# Shaping a minibinder for a TIGR03086 family protein

The target is a TIGR03086 family metal-binding protein from Actinomycetes, possibly just one domain of it.

Target sequence: MVSLVKQNSGGKFVFDLRPACQRMIDVVAGITDGQLAGGTPCDDFTVAGLLAHVDAAAVRLAAVTRGEAAEPQGVSPRELIGHHVRALATAWQEPSAWQGSTDLGLELANEVWGRIALTEMVVHGWDLATATGQPFDVPEPTLRGCLEYLTEFLPKLPAPARSPWGTAVPVSPDAPLLDRVIGMAGRKP

Starting design, a 64-residue minibinder: MDEDAAFALATIDLNFSNDAPDIDRKIEALEALADQLEEKGDPPGYRVARRRLEAVREERERQR

Structure prediction before any mutation:
Amino acid sequence: MVSLVKQNSGGKFVFDLRPACQRMIDVVAGITDGQLAGGTPCDDFTVAGLLAHVDAAAVRLAAVTRGEAAEPQGVSPRELIGHHVRALATAWQEPSAWQGSTDLGLELANEVWGRIALTEMVVHGWDLATATGQPFDVPEPTLRGCLEYLTEFLPKLPAPARSPWGTAVPVSPDAPLLDRVIGMAGRKP
Amino acid sequence: MDEDAAFALATIDLNFSNDAPDIDRKIEALEALADQLEEKGDPPGYRVARRRLEAVREERERQR
Repeated sequence: MVSLVKQNSGGKFVFDLRPACQRMIDVVAGITDGQLAGGTPCDDFTVAGLLAHVDAAAVRLAAVTRGEAAEPQGVSPRELIGHHVRALATAWQEPSAWQGSTDLGLELANEVWGRIALTEMVVHGWDLATATGQPFDVPEPTLRGCLEYLTEFLPKLPAPARSPWGTAVPVSPDAPLLDRVIGMAGRKP
Repeated sequence: MDEDAAFALATIDLNFSNDAPDIDRKIEALEALADQLEEKGDPPGYRVARRRLEAVREERERQR
């Protein structure tokens, strides 16, 4: 994978998941019990449902770096979800995590696994923040990585398989980069 | 199976849970992917999508 800003690590390609994961941790910690039943911009997910999805994504995608399949044990409390998101960031800080492919019944380049993880944390972090009245921001290189992924990979999916993302919403090319990412992910910014 | 099929299957597995009501949407997504792979002419991808679809349908039956 090539980012809009090449990370120089001997020709290796690396995204830094830490900013997105930290923002997700902060958002998750800021959710109150009273908000759990509320809706989110991610169609058909309540806040509670989206937290469970984020938890599963964090556990599964961290385990990819170890060549393992993994699932959360039941419904995780928000503090544990934060721990799982931090573990995801840590797992993908190793440059070697981005090299090669991992076959967990489906062989896919590790770079692609990692870009999935980056985008899951950014877009769903925005969904949760929006649903709960919290601010959301991540650095520009993070946003450009998400935009590249959404632009190049999601159109390959049939419509029902794109469901959490939806159909891209038109957004001005002059809009803030976050709004462009969110629109490509099928949400109104 | 080509990489696009692997990407699509991985994305479906990640984005849809086996818990109701999401499991019904997962089945719909897998049905659509299987149709796409059959039309495209990717027999190994089609077979994997069909096996995944059958497994998820069986899980839905177990939940009833």

Much of the site is hydrophobic. The binder's first helix lies against target residues including L106, W113, I116 and F153. Its second helix meets the target's P158, P160 and A161 and reaches the acidic D44, while its third touches target L106.

Every structure and binding outcome here is computed, not measured. Each variant is built on and compared with the reference, the best design so far, which is initially the starting design.

## Across the three helices

What do A10E and Q36Y do to complex formation?

Result: It is predicted to be disfavoured. In the reference, binder A10 rests against target W113, while binder Q36 touches target P158 and hydrogen-bonds to the backbone of K156. The variant cannot be placed reliably. A charge beside tryptophan may be costly, but either mutation could be responsible.

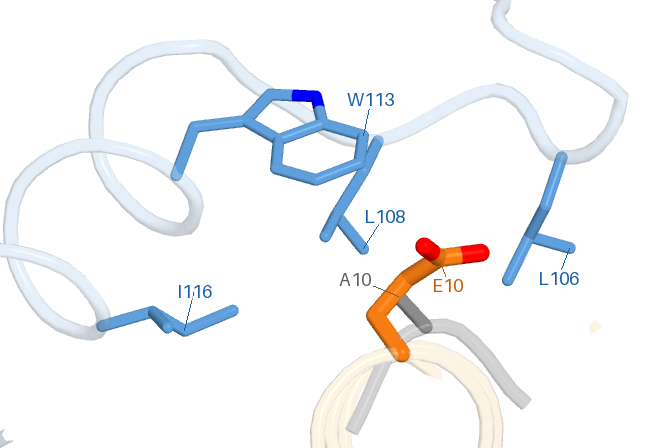
A10E, with the old side chain gray, the new one orange, and target L106, L108, W113 and I116 blue. The close-ups each come from a single predicted structure, whose polar contacts are dashed; the description keeps to bonds found in a majority of the models.

Is the L33F, Q36A variant predicted to bind more strongly?

Result: No, it is predicted to bind more weakly. Both original residues touch target P158, and the variant's position is uncertain. Phenylalanine may be too bulky here, and alanine cannot make glutamine's hydrogen bond, though their effects cannot be separated.

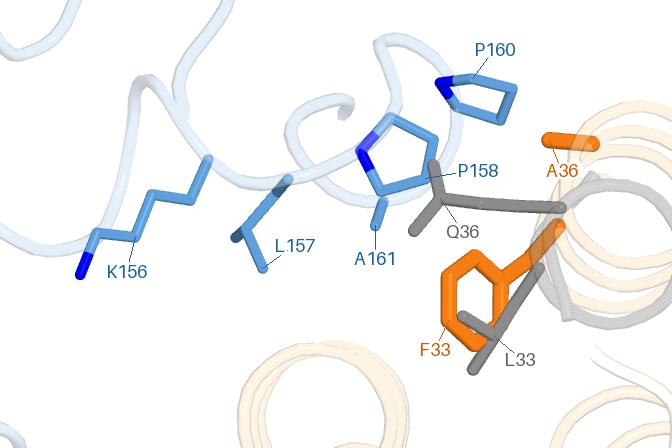
L33F and Q36A beside target K156, L157, P158, P160 and A161.

Up, down or flat: how do E28L and R52F affect binding?

Result: Flat, by prediction, so the reference stays. Binder F52 keeps arginine's contact with target L106 and adds G105, but binder L28 only grazes target P160, where glutamate sits closer. Binder T11 also loses target L157. Small gains and losses may cancel.

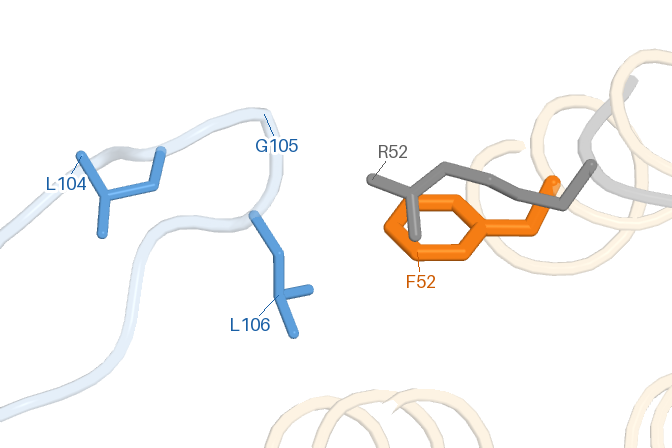
R52F beside target L104, G105 and L106.

## Along the first helix

How does D13P affect complex formation?

Result: It is predicted to be strongly disfavoured. The backbone of binder D13 hydrogen-bonds to target R60, and with proline no dependable arrangement emerges. Proline lacks an amide hydrogen and restricts the backbone, so it plausibly distorts this helix.

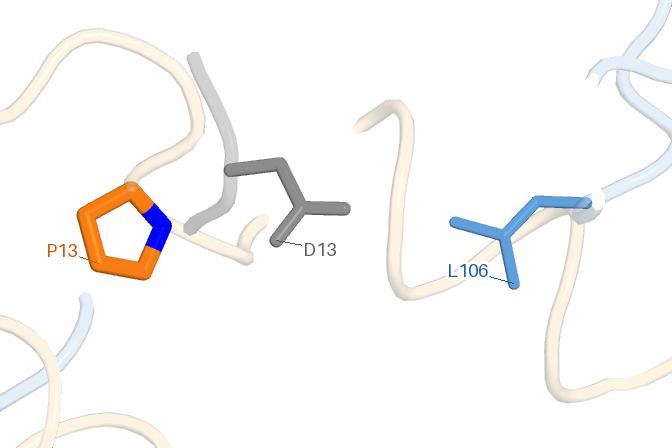
D13P near target L106, with the variant overlaid on the reference's pose.

Do D4E and D13V strengthen binding?

Result: No, predicted binding is far weaker. Binder D4 forms a salt bridge with target K156, and binder D13 makes the backbone bond to target R60. The variant's contacts are uncertain. Valine, like proline, may disturb the local backbone, although D4E could also contribute.

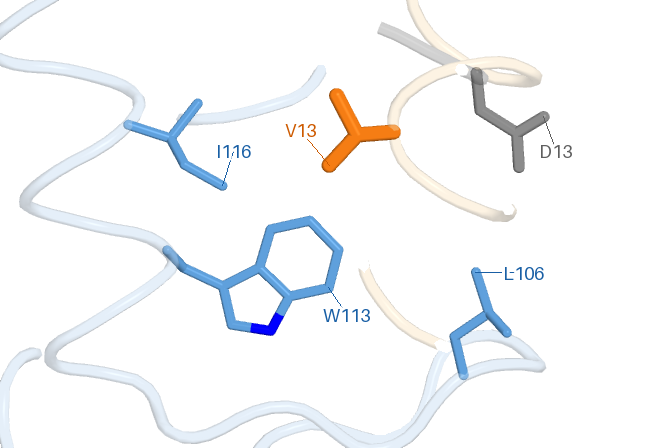
D13V near target L106, W113 and I116, with the variant overlaid on the reference's pose.

Does binding go up, go down or stay flat with A6Y and L33M?

Result: Sharply down, in the prediction. Binder A6 just brushes target L106, E107 and L108, and binder L33 leans on target P158. No trustworthy complex emerges afterwards. Tyrosine may crowd the target's strand, or the longer methionine may fit poorly.

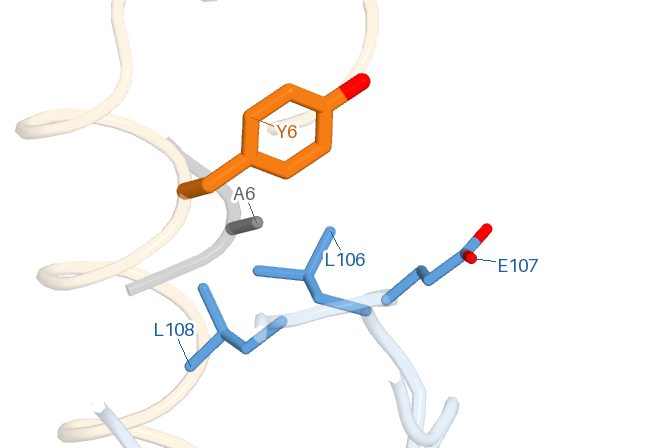
A6Y beside target L106, E107 and L108.

## The target's loops at D44, L106 and P158

What happens to complex formation with R25H?

Result: It is predicted to be disfavoured. Binder R25 makes a salt bridge with target D44 and a hydrogen bond to S163. Histidine hydrogen-bonds to D44 but loses both original interactions, and binder F7, F16 and E28 shed contacts, though F7 gains target L108. A shorter, mostly neutral side chain is probably a poorer partner for aspartate.

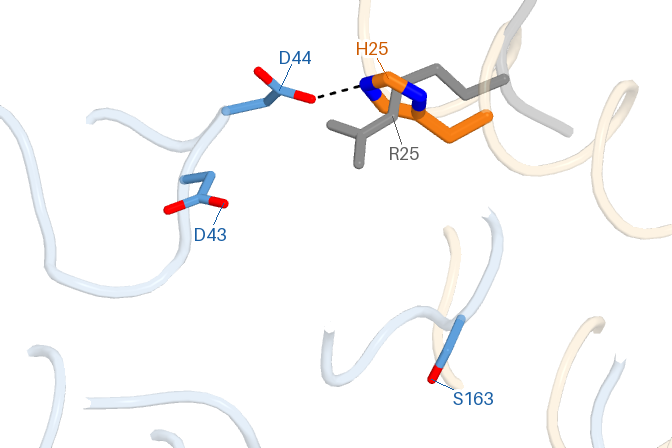
R25H beside target D43, D44 and S163.

Is the L9V variant expected to bind more strongly?

Result: No, it is expected to bind more weakly. Binder L9 nestles against target L106, whereas the variant has no well-defined placement. Valine's shorter reach and lower preference for helices are both plausible causes.

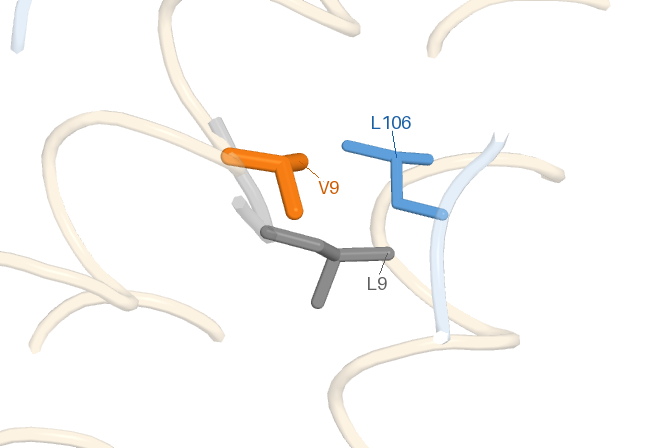
L9V beside target L106.

Up, down or flat: where does L33V take binding?

Result: Far up, by prediction, and this variant becomes the reference. Leucine and valine both touch target P158, so the contacts do not explain the gain. A compact side chain may let the second helix settle better, which would fit the poorer variants containing phenylalanine or methionine here.

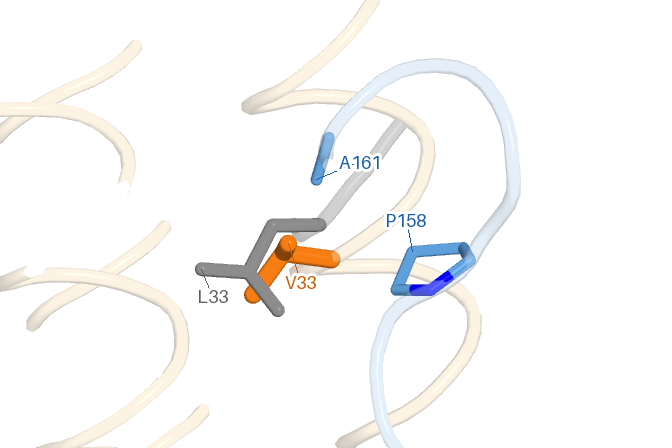
L33V beside target P158 and A161.

## The hydrophobic patch and its polar edge

How do M1V and F7W change complex formation?

Result: It is predicted to be about the same, and neither is kept. Binder position 1 still touches target L106. Binder W7 retains phenylalanine's contacts with target I116, Y149, F153 and L157, adding a hydrogen bond to Y149 but losing V112. Elsewhere, binder V48 gains target L106 and binder T11 loses target L157. The patch seems to accept either aromatic ring.

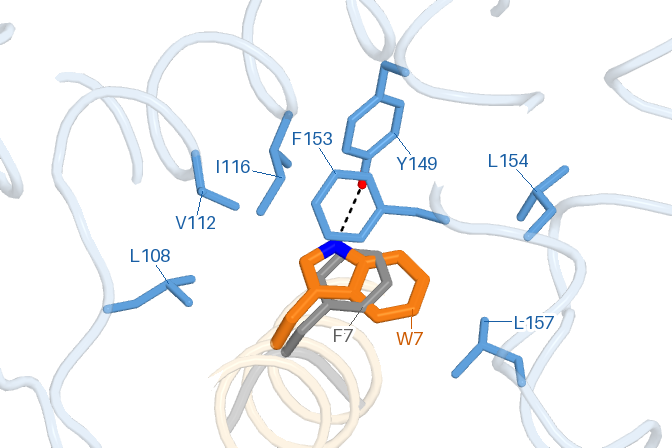
F7W among target residues including V112, I116, Y149, F153 and L157.

Does the A10I, T11M variant bind more strongly?

Result: Yes, it is predicted to, and both mutations join V33 in the reference. Binder I10 extends alanine's contact with target W113 to L106 and L108. Binder M11 keeps threonine's contact with target L157 and adds I116, while binder E3 gains target L108. Fuller hydrophobic burial is a likely reason, though neither mutation can be credited alone.

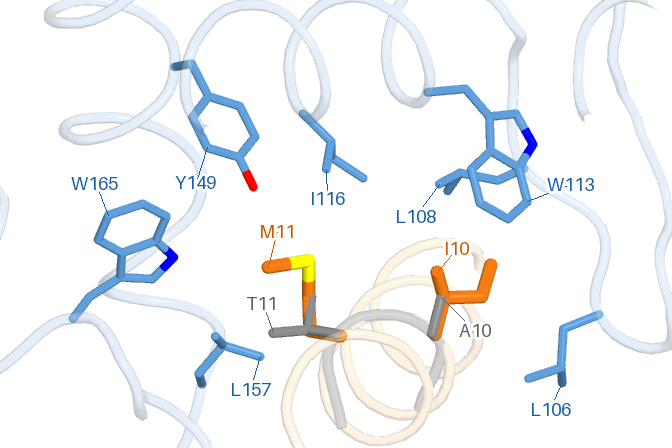
A10I and T11M among target residues including L106, L108, W113, I116 and L157.

Is binding up, down or flat with N15Y?

Result: Flat, as modelled, so asparagine stays. Binder N15 touches target S163 and P164 and hydrogen-bonds to the S163 backbone. Tyrosine gives up S163, reaches target H53 and W165, and hydrogen-bonds to E120 and H124. Binder L14 also gains contacts, while binder F7 loses target V112. The cost of stripping water from polar groups may offset the new bonds.

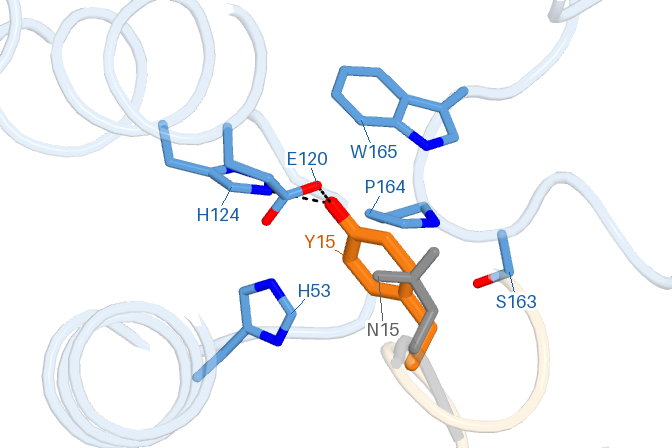
N15Y among target H53, E120, H124, S163, P164 and W165.

What do F7I and N15D do to complex formation?

Result: It is predicted to be strongly disfavoured. Binder I7 keeps target L108, V112 and F153 but loses I116, Y149 and L157. Binder D15 trades the bond to target S163 for one to W165 and brings its negative charge close to target E120. Other contacts shift too, with binder E3 leaving the target's strand. Underfilling the patch and charge repulsion could both matter.

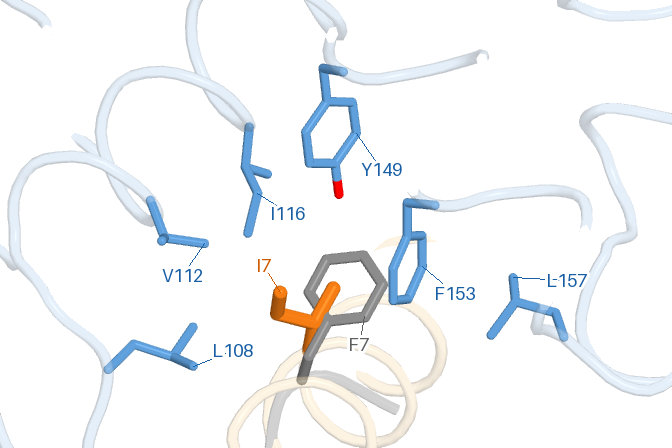
F7I among target L108, V112, I116, Y149, F153 and L157.

## The target's prolines and the surface near W113

Do E28V and Q36M give stronger binding?

Result: No, predicted binding is comparable, and the reference is unchanged. Binder positions 28 and 36 still meet target P160 and P158, respectively. Methionine drops glutamine's hydrogen bond to the backbone of target K156, suggesting that this bond is dispensable here.

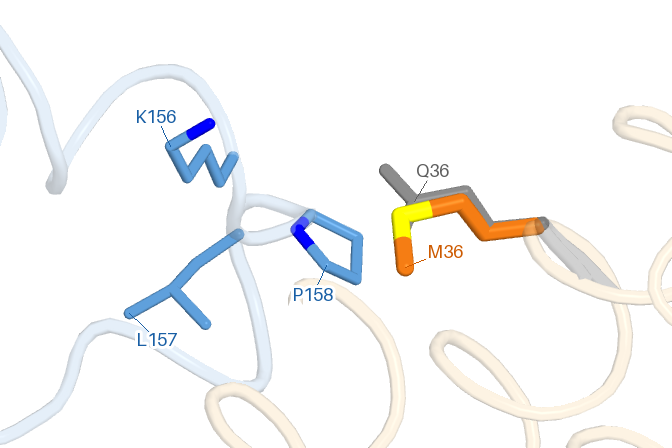
Q36M beside target K156, L157 and P158.

Up, down or flat: how do E3L and I10F affect binding?

Result: Flat, by prediction, so neither carries forward. Binder L3 loses glutamate's hydrogen bond to the backbone of target A109 and only skims the strand. Binder F10 stays on target W113 but exchanges L106 and L108 for L61 and I116. Among other shifts, binder D13 gains a salt bridge with target R60. These trades may balance out.

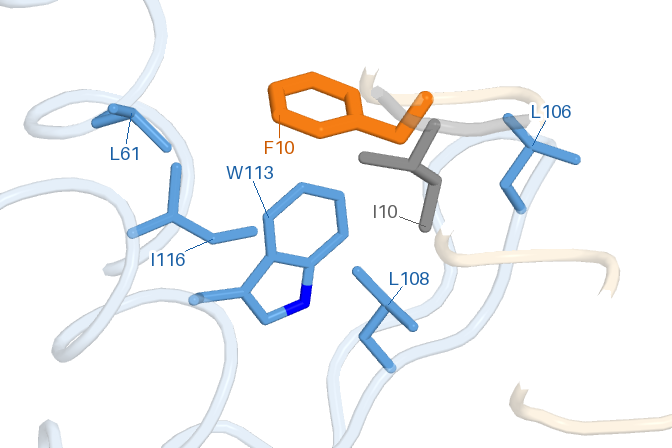
I10F among target L61, L106, L108, W113 and I116.

## Along the second helix

How does complex formation respond to A32T?

Result: It is predicted to be disfavoured. Threonine touches target P158 and P160 just as alanine does, and binder A29 gains P160. However, binder E3 and Q36 lose their hydrogen bonds to the target's backbone. The extra bulk may nudge the binder out of position.

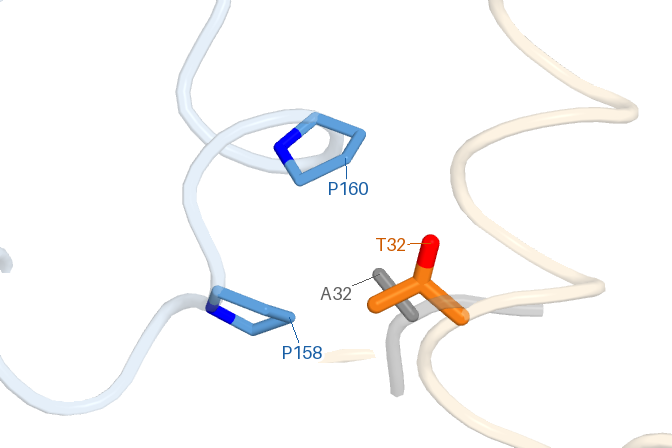
A32T beside target P158 and P160.

Is the R25W, V48L variant predicted to bind more strongly?

Result: No, it is predicted to bind far more weakly. Binder R25 pairs with target D44, whereas tryptophan finds no lasting partner. Binder L48 sits more fully against target L106 than valine does, but binder E3 loses target L108 and A109. The missing salt bridge is a likely cause, consistent with R25H, though V48L may contribute.

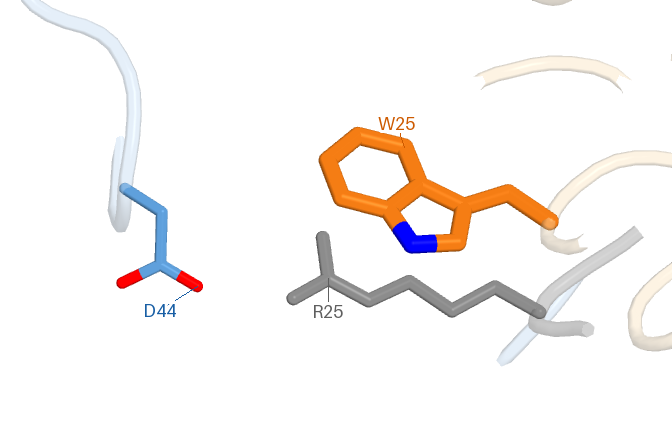
R25W near target D44.

## What this target wants

The best design overall carries A10I, T11M and L33V. It has a confidently modelled interface and is predicted to bind far better than the start.

Final sequence: MDEDAAFALIMIDLNFSNDAPDIDRKIEALEAVADQLEEKGDPPGYRVARRRLEAVREERERQR

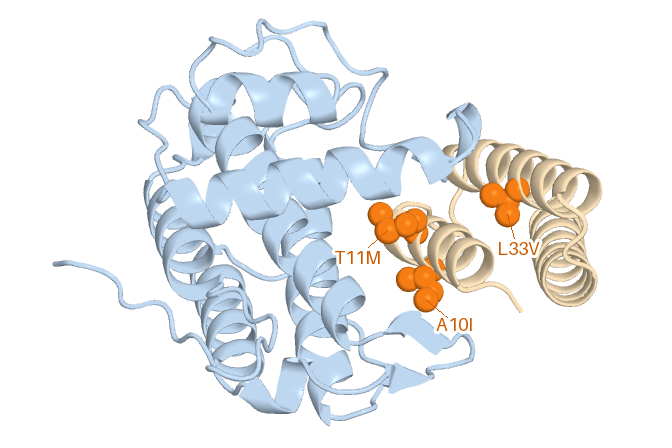
The final complex, with the target pale blue, the binder pale orange, and the side chains changed by A10I, T11M and L33V as orange spheres.

On the binder's first helix, the predictions favour a well-filled hydrophobic face. That means an aromatic residue at 7 against target I116, Y149, F153 and L157, and leucine at 9 against target L106. Isoleucine at 10 and methionine at 11, favoured as a pair, cover the area around target W113 and I116.

On the second helix, they favour compact side chains facing the target's prolines, with alanine at 32 and especially valine at 33, plus arginine at 25 to pair with target D44. Binder positions 1, 28 and 52 appear more forgiving.

The predictions argue against proline at binder position 13, extra bulk at 32 and losing the positive charge at 25. Less certainly, because the mutations come in pairs, they also discourage valine at 13, tyrosine at 6, a smaller residue at 7, and acids at 10 or 15, near target W113 and E120. Extra contacts alone, as N15Y shows, need not improve predicted binding.